The target surface covered by this nanobody is a ridge of aromatic side chains, bordered by polar and acidic loop residues, a helical stretch and part of the N-terminal segment. It belongs to a chitin-binding type-2 domain-containing protein from Neoptera. All structures and outcomes here are computed predictions, untested by experiment.

Target sequence: MTSTRWTILTFGIFAILYFKWTVSQDAVDYPTYNTVPKGLSFTCASRPPGYYADPQAQCQVWHWCLPTGAMYSFLCPNGTVFNQQFRVCDWWFNVDCPASPDYYKVNDDLYKDQKGNYI

Starting nanobody: QLQLVESGGGLVQAGGSLRLSCTASGSTWNMGWFRQGPGKEREFVAYISGSSGAIYYADSVKGRFTISRDNAKNTLYLQMNSLKSEDTAVYYCAAKESSWSRDLVWGKGTRVTVSS

The two are predicted to dock like this:
């Protein structure tokens, strides 16, 4: 069983590496999605309204969580990813994508007035 | 102002090894190496992200080059093994001062020449 699983993983790893080579997510070529990929697990549930990088899509996708709870998803141009701190698409060298969730709190006051009341 | 000083460049025979250093005068976040060969545009070599520590290599150097950093010394390293003539270039260190910095800071570069 373990040898059969390793054989399948090796073949799948080779195919995954080929796929990553053509669309490279973590090596040389930052993400090159043409559209927002399906199957992303991100949700606006239990999050303040705001703009959120999606690390599952190597931060090329970002989500707009409206105060209503609705979500819209967007794609940064190839070679750029969503910079969570400034909430803009930026050159990937300027972004630490795996660390983006540590900066989600920049959204905490986005839809509040200066007194802390939701607009 | 953050300053970056590269060192360790020189002449080396093909198949040889060289270790580059980049010492920063202050705090750094994302750091990496770029290079510019004769008549070519500057190209990415290797990168370490500031918070997560994620490491990225250009395909042309994977398995031959190793990037590392020593935060206590404010120093970034590039260990270059199995050098090829196409690795001949001026190597530049680049860094962001912090996660909130907008601009990259660049060193002046160190020359690496790989002879046949």
């Amino acid at each position: 069983m373990t040898s059969t699983r390793w054989t399948i993983l090796t073949f799948g790893i080779f195919a995954i590496l080929y796929f990553k080579w053509t669309v490279s997510q973590d090596a040389v070529d930052y993400p090159t999605y043409n559209t927002v990929p399906k199957g992303l697990s991100f949700t606006c549930a239990s999050r303040p309204p705001g703009y959120y990088a999606d690390p599952q899509a190597q931060c090329q996708v970002w989500h707009w969580c409206l105060p209503t709870g609705a979500m819209y998803s967007f794609l940064c141009p190839n070679g750029t990813v969503f910079n969570q701190q400034f909430r803009v698409c930026d050159w990937w060298f300027n972004v630490d994508c795996p660390a983006s969730p540590d900066y989600y709190k920049v959204n905490d006051d986005l839809y509040k007035d200066q007194k802390g009341n939701y607009i | 102002q953050l300053q970056l000083v590269e060192s360790g460049g020189g002449l080396v025979q093909a198949g040889g090894s060289l270790r580059l250093s980049c010492t920063a005068s202050g705090s750094t976040w994302n750091m990496g190496w770029f290079r510019q060969g004769p008549g070519k545009e500057r190209e990415f070599v290797a990168y370490i992200s500031g918070s997560s520590g994620a490491i990225y290599y250009a395909d042309s150097v994977k398995g031959r080059f190793t990037i590392s950093r020593d935060n206590a010394k404010n120093t970034l390293y590039l260990q270059m093994n199995s050098l090829k003539s196409e690795d001949t270039a001026v190597y530049y260190c680049a860094a962001k001062e912090s996660s909130w910095s907008r601009d990259l800071v660049w060193g002046k570069g160190t020359r690496v020449t790989v002879s046949s």

Residues are numbered sequentially along each chain, without an antibody numbering scheme. Each design is built on the current lead and compared with it, beginning with the starting nanobody.

## Design 1: L104I

The predicted effect of L104I on affinity is beneficial. Binder Leu104 rests against target Trp91 and Phe93, and isoleucine keeps these partners while branching closer to the backbone. The pose shifts, bringing binder Trp29 and Asn30 into contact with target Val95. Binder Lys96 trades a hydrogen bond to the backbone of target Asn94 for one to its side chain, and binder Ser99 loses its backbone bond to target Gln85. The gain may come from this reseating. The variant becomes the current lead.

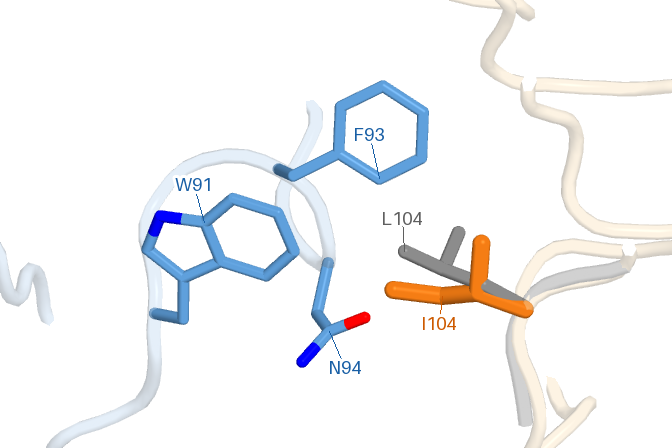
L104I beside target Trp91, Phe93 and Asn94, with the old binder overlaid on the new pose, the old side chain gray, the new one orange and target residues blue. In every panel, a dashed line is a polar contact in that particular model; the text counts only contacts that most of the models share.

## Design 2: S49T/E97A

Carrying S49T/E97A, the modelled complex appears more stable than that of the current lead. Binder Thr49 touches and hydrogen-bonds to target Asp96 just as serine does, while binder position 97 has no lasting target contact as either glutamate or alanine. The pose moves again, restoring the backbone bond from binder Ser99 to target Gln85. Neither mutation can be credited alone, and both are carried forward.

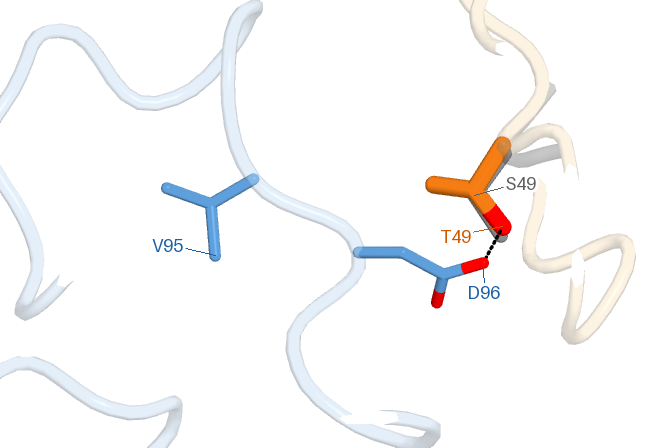
S49T with target Val95 and Asp96.

## Design 3: A94L

Given A94L, binding is expected to be essentially unaltered. Both alanine and leucine at this binder position touch target Phe93. Nearby, binder Asn30 settles against that ring, while binder Phe34 exchanges it for target Trp92. The extra bulk seems to redistribute the packing without improving it, so the current lead keeps alanine.

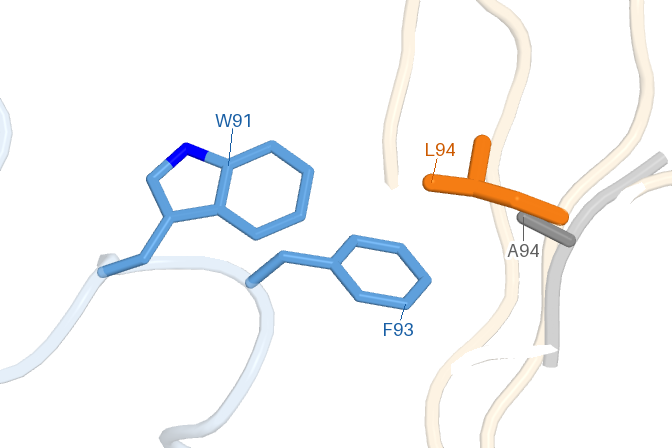
A94L with target Trp91 and Phe93.

## Design 4: W29Y/S99Y/W100Y

In the W29Y/S99Y/W100Y variant, the binder's predicted hold on the target is much weaker. In the current lead, binder Trp29 lies along target Asn94, Val95 and Asp96, binder Ser99 hydrogen-bonds to target Gln85 and Tyr103, and binder Trp100 covers target Gln85 and Phe86. The variant cannot be placed reliably. Tyrosine offers less surface than tryptophan and needs far more room than serine, so any of these mutations could contribute.

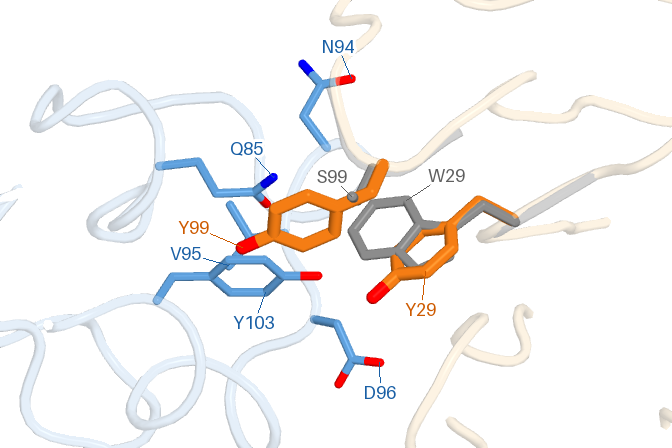
S99Y and W29Y, overlaid on the earlier pose, with target Gln85, Asn94, Val95, Asp96 and Tyr103.

## Design 5: T49K/S52K/K96N

The T49K/S52K/K96N variant is predicted to bind the target far worse. Binder Thr49 and Ser52 normally hydrogen-bond to target Asp96, and binder Lys96 contacts target Phe93 and Asn94. No dependable arrangement emerges for the variant. Lysines might look attractive beside an aspartate, but they may be too long to replace closely fitted hydroxyl groups. The share due to K96N is unresolved.

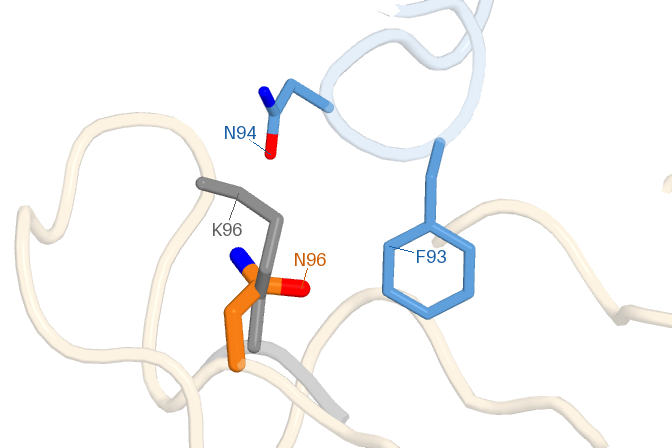
K96N, overlaid on the earlier pose, with target Phe93 and Asn94.

## Design 6: S52Y

Given S52Y, the variant is expected to fall short of the current lead in binding. Binder Ser52 bonds to target Asp96 through both backbone and side chain, and touches target Pro98. Tyrosine keeps the backbone bond and spreads across target Asp96, Pro98 and Ala99, but the side-chain bond disappears. The added surface apparently does not repay the loss of a well-placed hydroxyl.

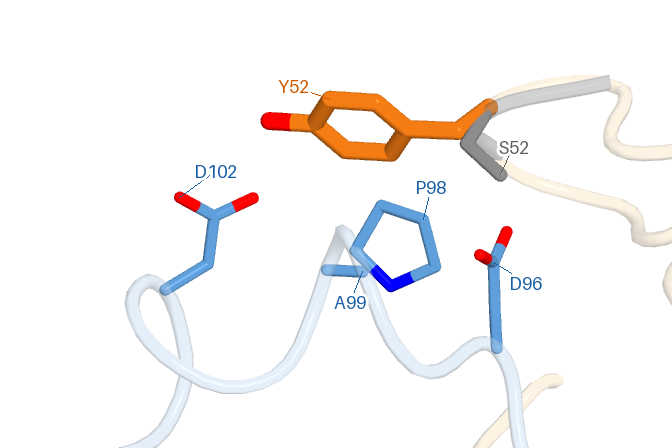
S52Y, with the old binder overlaid on the new pose, near target Asp96, Pro98, Ala99 and Asp102.

## Design 7: Y56F/K96H/S99T

The computed effect of Y56F/K96H/S99T on affinity is strongly detrimental. Before mutation, binder Tyr56 touches target Val28, binder Lys96 meets target Phe93 and Asn94, and binder Ser99 bonds to target Gln85 and Tyr103. The variant's binding geometry is uncertain. Threonine keeps a hydroxyl but adds a branch, and histidine puts a rigid ring in place of a flexible chain. Either could disturb the fit, as could removing the tyrosine hydroxyl.

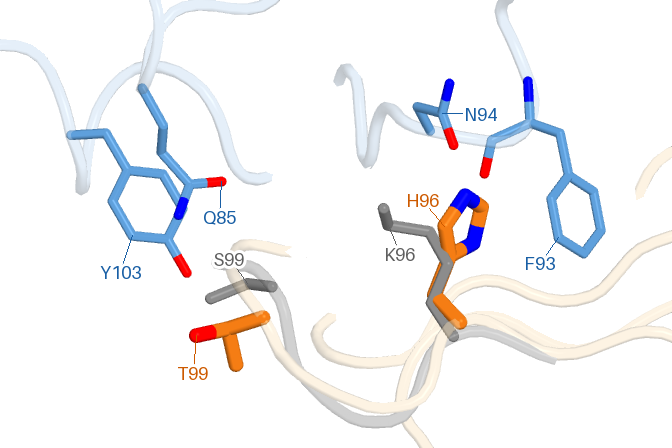
S99T and K96H, overlaid on the earlier pose, with target Gln85, Phe93, Asn94 and Tyr103.

## Design 8: T49S/I55A

Carrying T49S/I55A, the modelled complex appears far less stable than that of the current lead. Binder Thr49 bonds to target Asp96, whereas binder Ile55 makes no persistent target contact, and the variant has no trustworthy pose. The contacts do not explain so large a loss, since Ser49 forms the same bond in the starting nanobody.

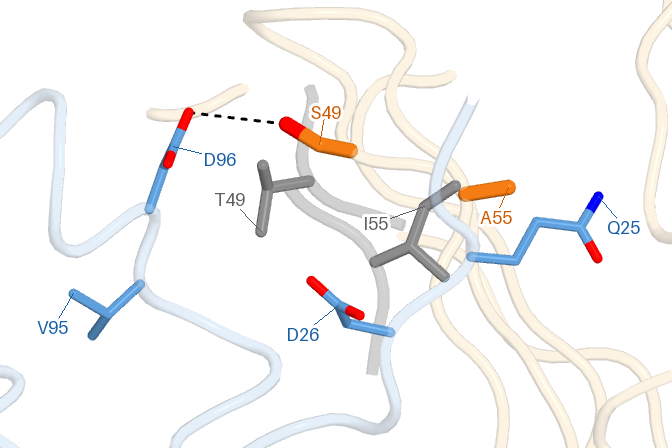
T49S and I55A with target Gln25, Asp26, Val95 and Asp96.

## Design 9: Y47D

Given Y47D, the model would expect greatly diminished binding. Binder Tyr47 lies against target Trp92 and Phe93 and hydrogen-bonds to the target backbone at Trp92 and Val95. With aspartate, the binder finds no well-defined position. The likely cause is that a broad aromatic face gives way to a short, charged group that is costly to bury against nonpolar rings.

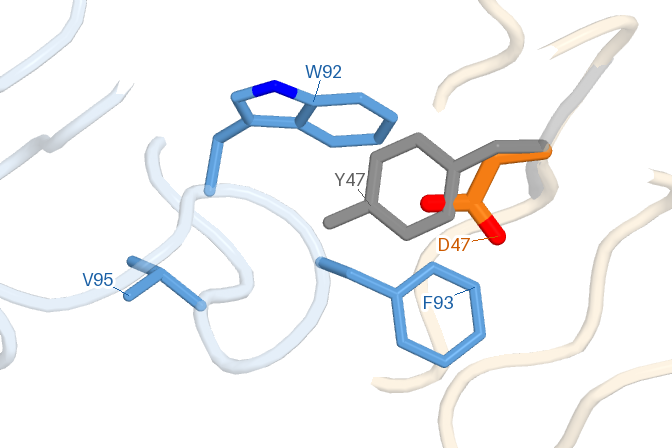
Y47D, overlaid on the earlier pose, with target Trp92, Phe93 and Val95.

## Design 10: S99R

In the S99R variant, the binder's hold on the target is computed to be weaker. Binder Ser99 hydrogen-bonds to target Gln85 and Tyr103. Arginine leans on both and still bonds to Gln85 through its side chain, but loses the backbone bond to that residue and the bond to Tyr103. A small residue probably lets the loop sit where those bonds can form.

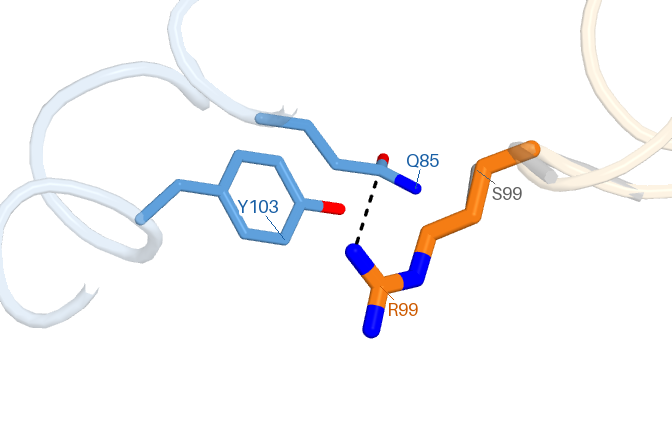
S99R, with the old binder overlaid on the new pose, near target Gln85 and Tyr103.

## Design 11: N30R/S99T/W100Y

The N30R/S99T/W100Y variant binds the target much worse, according to the prediction. Binder Asn30 ordinarily bonds to the target backbone at Phe93 and Val95, while binder Ser99 and Trp100 engage the patch around target Gln85. No credible pose results. Arginine may overshoot backbone groups that a short amide reaches neatly. S99T and W100Y each recur from other unfavorable combinations, but neither is tested alone.

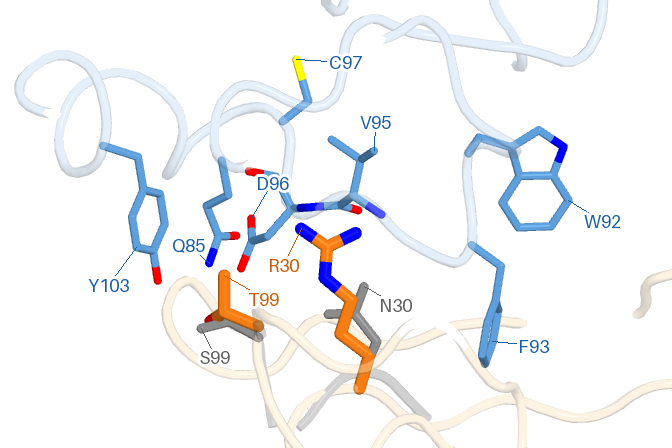
N30R and S99T, overlaid on the earlier pose, with target residues including Gln85, Phe93, Val95 and Tyr103.

## Design 12: Y47F/I55M/K96V

Given Y47F/I55M/K96V, the variant is expected to surpass the current lead in binding. Binder Phe47 stays against target Trp92 and Phe93 without tyrosine's bonds to the target backbone, suggesting that the ring matters more than the hydroxyl. Binder Val96 gives up target Asn94 but keeps target Phe93, a suitable partner for a compact nonpolar side chain. Binder Met55, like isoleucine, has no consistent target contact.

Elsewhere, binder Trp100 moves from target Phe86 onto target Tyr103 and Val106. Binder Ser99 also nestles against Tyr103, losing its side-chain bond to target Gln85. The benefit belongs to the mutations as a set, and all three pass into the current lead.

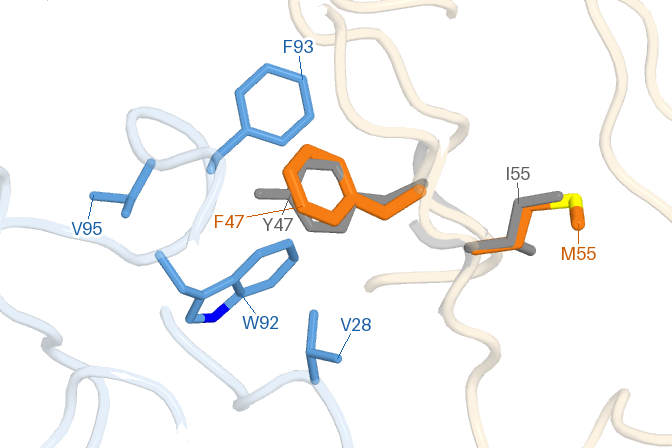
Y47F and I55M, with the old binder overlaid on the new pose, near target Val28, Trp92, Phe93 and Val95.

## Design 13: F47R/S99R/R102L

The expected effect of F47R/S99R/R102L on affinity is severely detrimental. Binder Arg47 retains contact with target Trp92 and Phe93, adding a salt bridge to target Asp29 and a bond to the backbone of target Val95. However, binder Arg99 loses serine's bond to target Tyr103, and binder Leu102 still touches target Phe86 but lacks arginine's salt bridge to target Asp90. The new charge pair apparently cannot offset the combined cost.

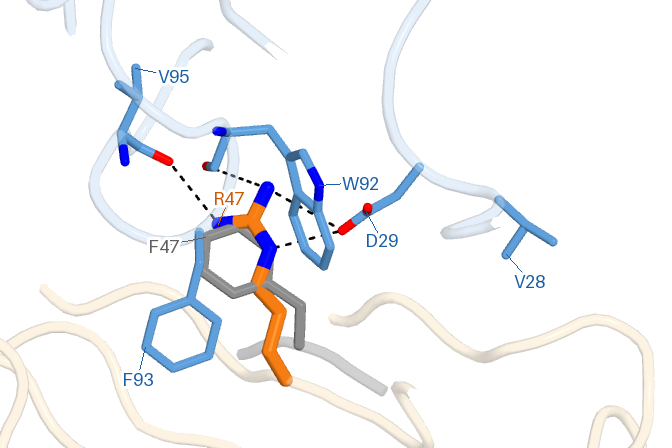
F47R with target Val28, Asp29, Trp92, Phe93 and Val95.

## Design 14: G32Y/G50E

Carrying G32Y/G50E, the predicted complex appears much less stable than that of the current lead. Binder Gly32 only grazes target Phe93, and binder Gly50 just reaches target Asp96. The variant's placement is unresolved. Tyrosine may crowd the aromatic ridge, and glutamate would bring negative charge toward an aspartate. Either glycine may also matter to the binder's own conformation.

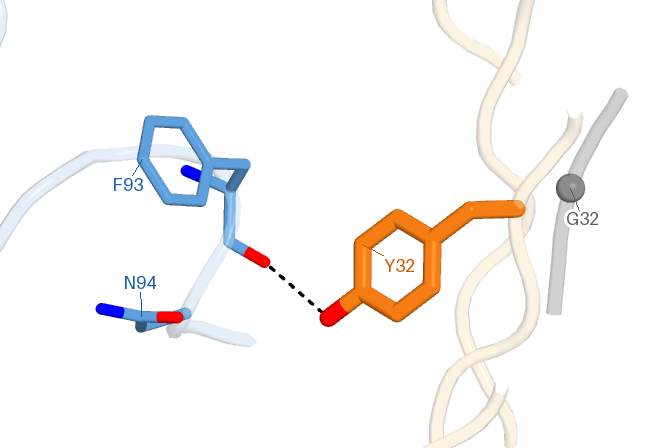
G32Y with target Phe93 and Asn94.

## Design 15: G50R/S52K

Given G50R/S52K, predicted binding is sharply diminished. Binder Arg50 gains a backbone bond to target Asp96, and binder Ser51 adds a side-chain bond to it. Yet binder Lys52 keeps only its contact with target Pro98, losing serine's bonds to the aspartate, and binder Thr49 loses its bond too. Neither new charge forms a salt bridge, suggesting that this site depends more on loop geometry than on opposite charge.

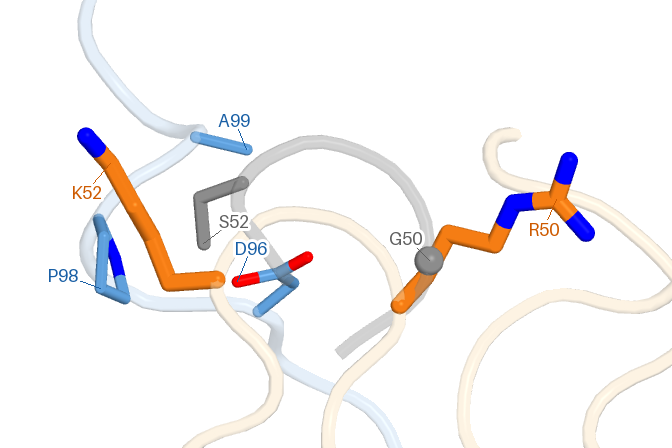
S52K and G50R with target Asp96, Pro98 and Ala99.

## Design 16: R102F

In the R102F variant, the binder's modelled hold on the target is far weaker. Binder Arg102 lies against target Phe86 and forms a salt bridge with target Asp90. Phenylalanine touches both but cannot pair with the charge. Binder Ser99 also loses its contacts with target Gln85 and Tyr103, although binder Trp100 regains target Phe86. This single mutation suggests that the salt bridge helps position the surrounding loop.

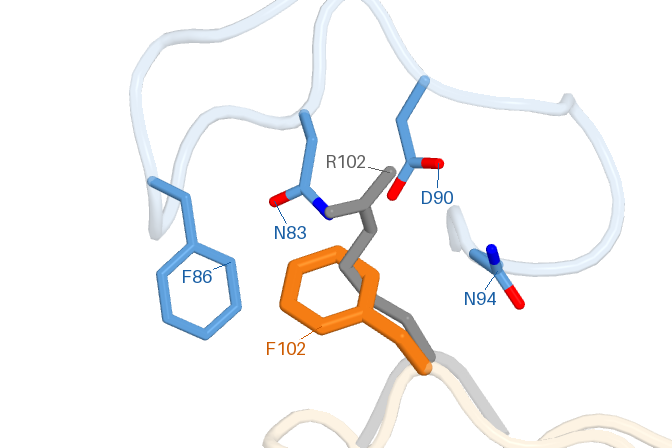
R102F, with the old binder overlaid on the new pose, near target Asn83, Phe86, Asp90 and Asn94.

## Design 17: A94M/W100I/R102N

The A94M/W100I/R102N variant is predicted to bind the target far worse. Binder Met94 makes less contact with target Phe93 than alanine does. Binder Ile100 reaches only target Phe86, where tryptophan spans target Gln85, Tyr103 and Val106, and binder Asn102 touches target Asn94 instead of pairing with target Asp90. Binder Phe34 and Val96 also leave the aromatic ridge. With losses this widespread, no single mutation can be blamed, and the current lead stands.

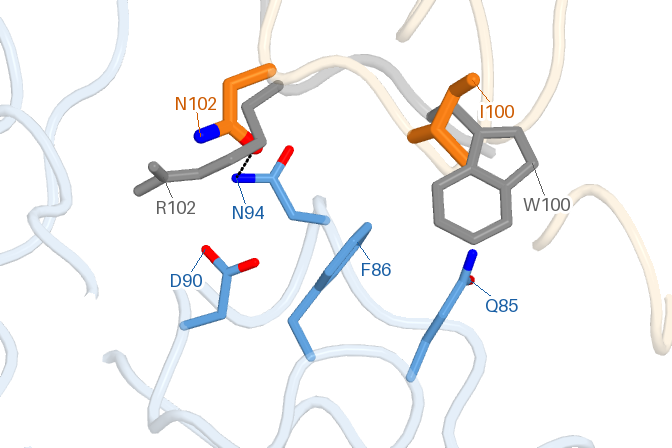
R102N and W100I, with the old binder overlaid on the new pose, near target Gln85, Phe86, Asp90 and Asn94.

## What the target wants from a binder

The best overall is design 12, which carries Y47F/S49T/I55M/K96V/E97A/L104I relative to the start. It is predicted to bind far better than the starting nanobody, with a confidently modelled interface.

Final sequence: QLQLVESGGGLVQAGGSLRLSCTASGSTWNMGWFRQGPGKEREFVAFITGSSGAMYYADSVKGRFTISRDNAKNTLYLQMNSLKSEDTAVYYCAAVASSWSRDIVWGKGTRVTVSS

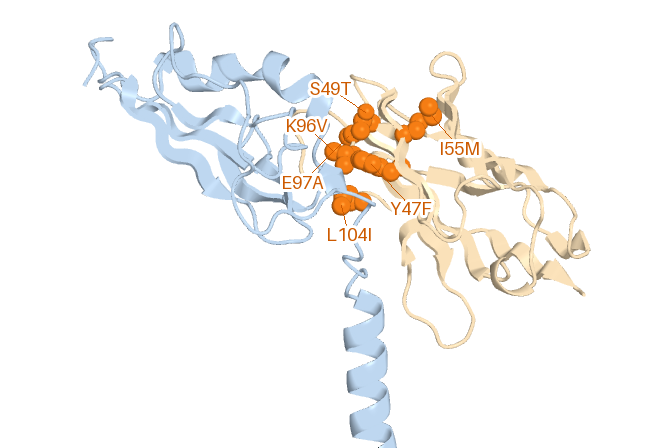
The final complex, with the target pale blue, the binder pale orange and side chains that differ from the start as orange spheres.

The predictions favor a nonpolar cover for target Trp91, Trp92 and Phe93, supplied by binder Phe34, Phe44, Phe47, Ala94, Val96 and Ile104. Binder position 47 suits an aromatic ring, isoleucine outranks leucine at 104, and enlarging 94 to leucine brings no gain.

Around target Asp96, they favor small hydrogen-bonding residues, namely binder Thr49, Ser51 and Ser52, with binder Trp29 alongside and binder Asn30 bonding to the nearby target backbone. On the other flank, they favor a small binder Ser99 and a broad Trp100 against target Gln85 and Tyr103, and a positive binder Arg102 paired with target Asp90.

The clearest things to avoid in the binder are aspartate at 47, bulky replacements at 52 or 99, and loss of the charge at 102. Long charged residues at 49 or 50, a large ring at 32 and smaller residues at 100 also look unfavorable, though that evidence comes only from combined mutations.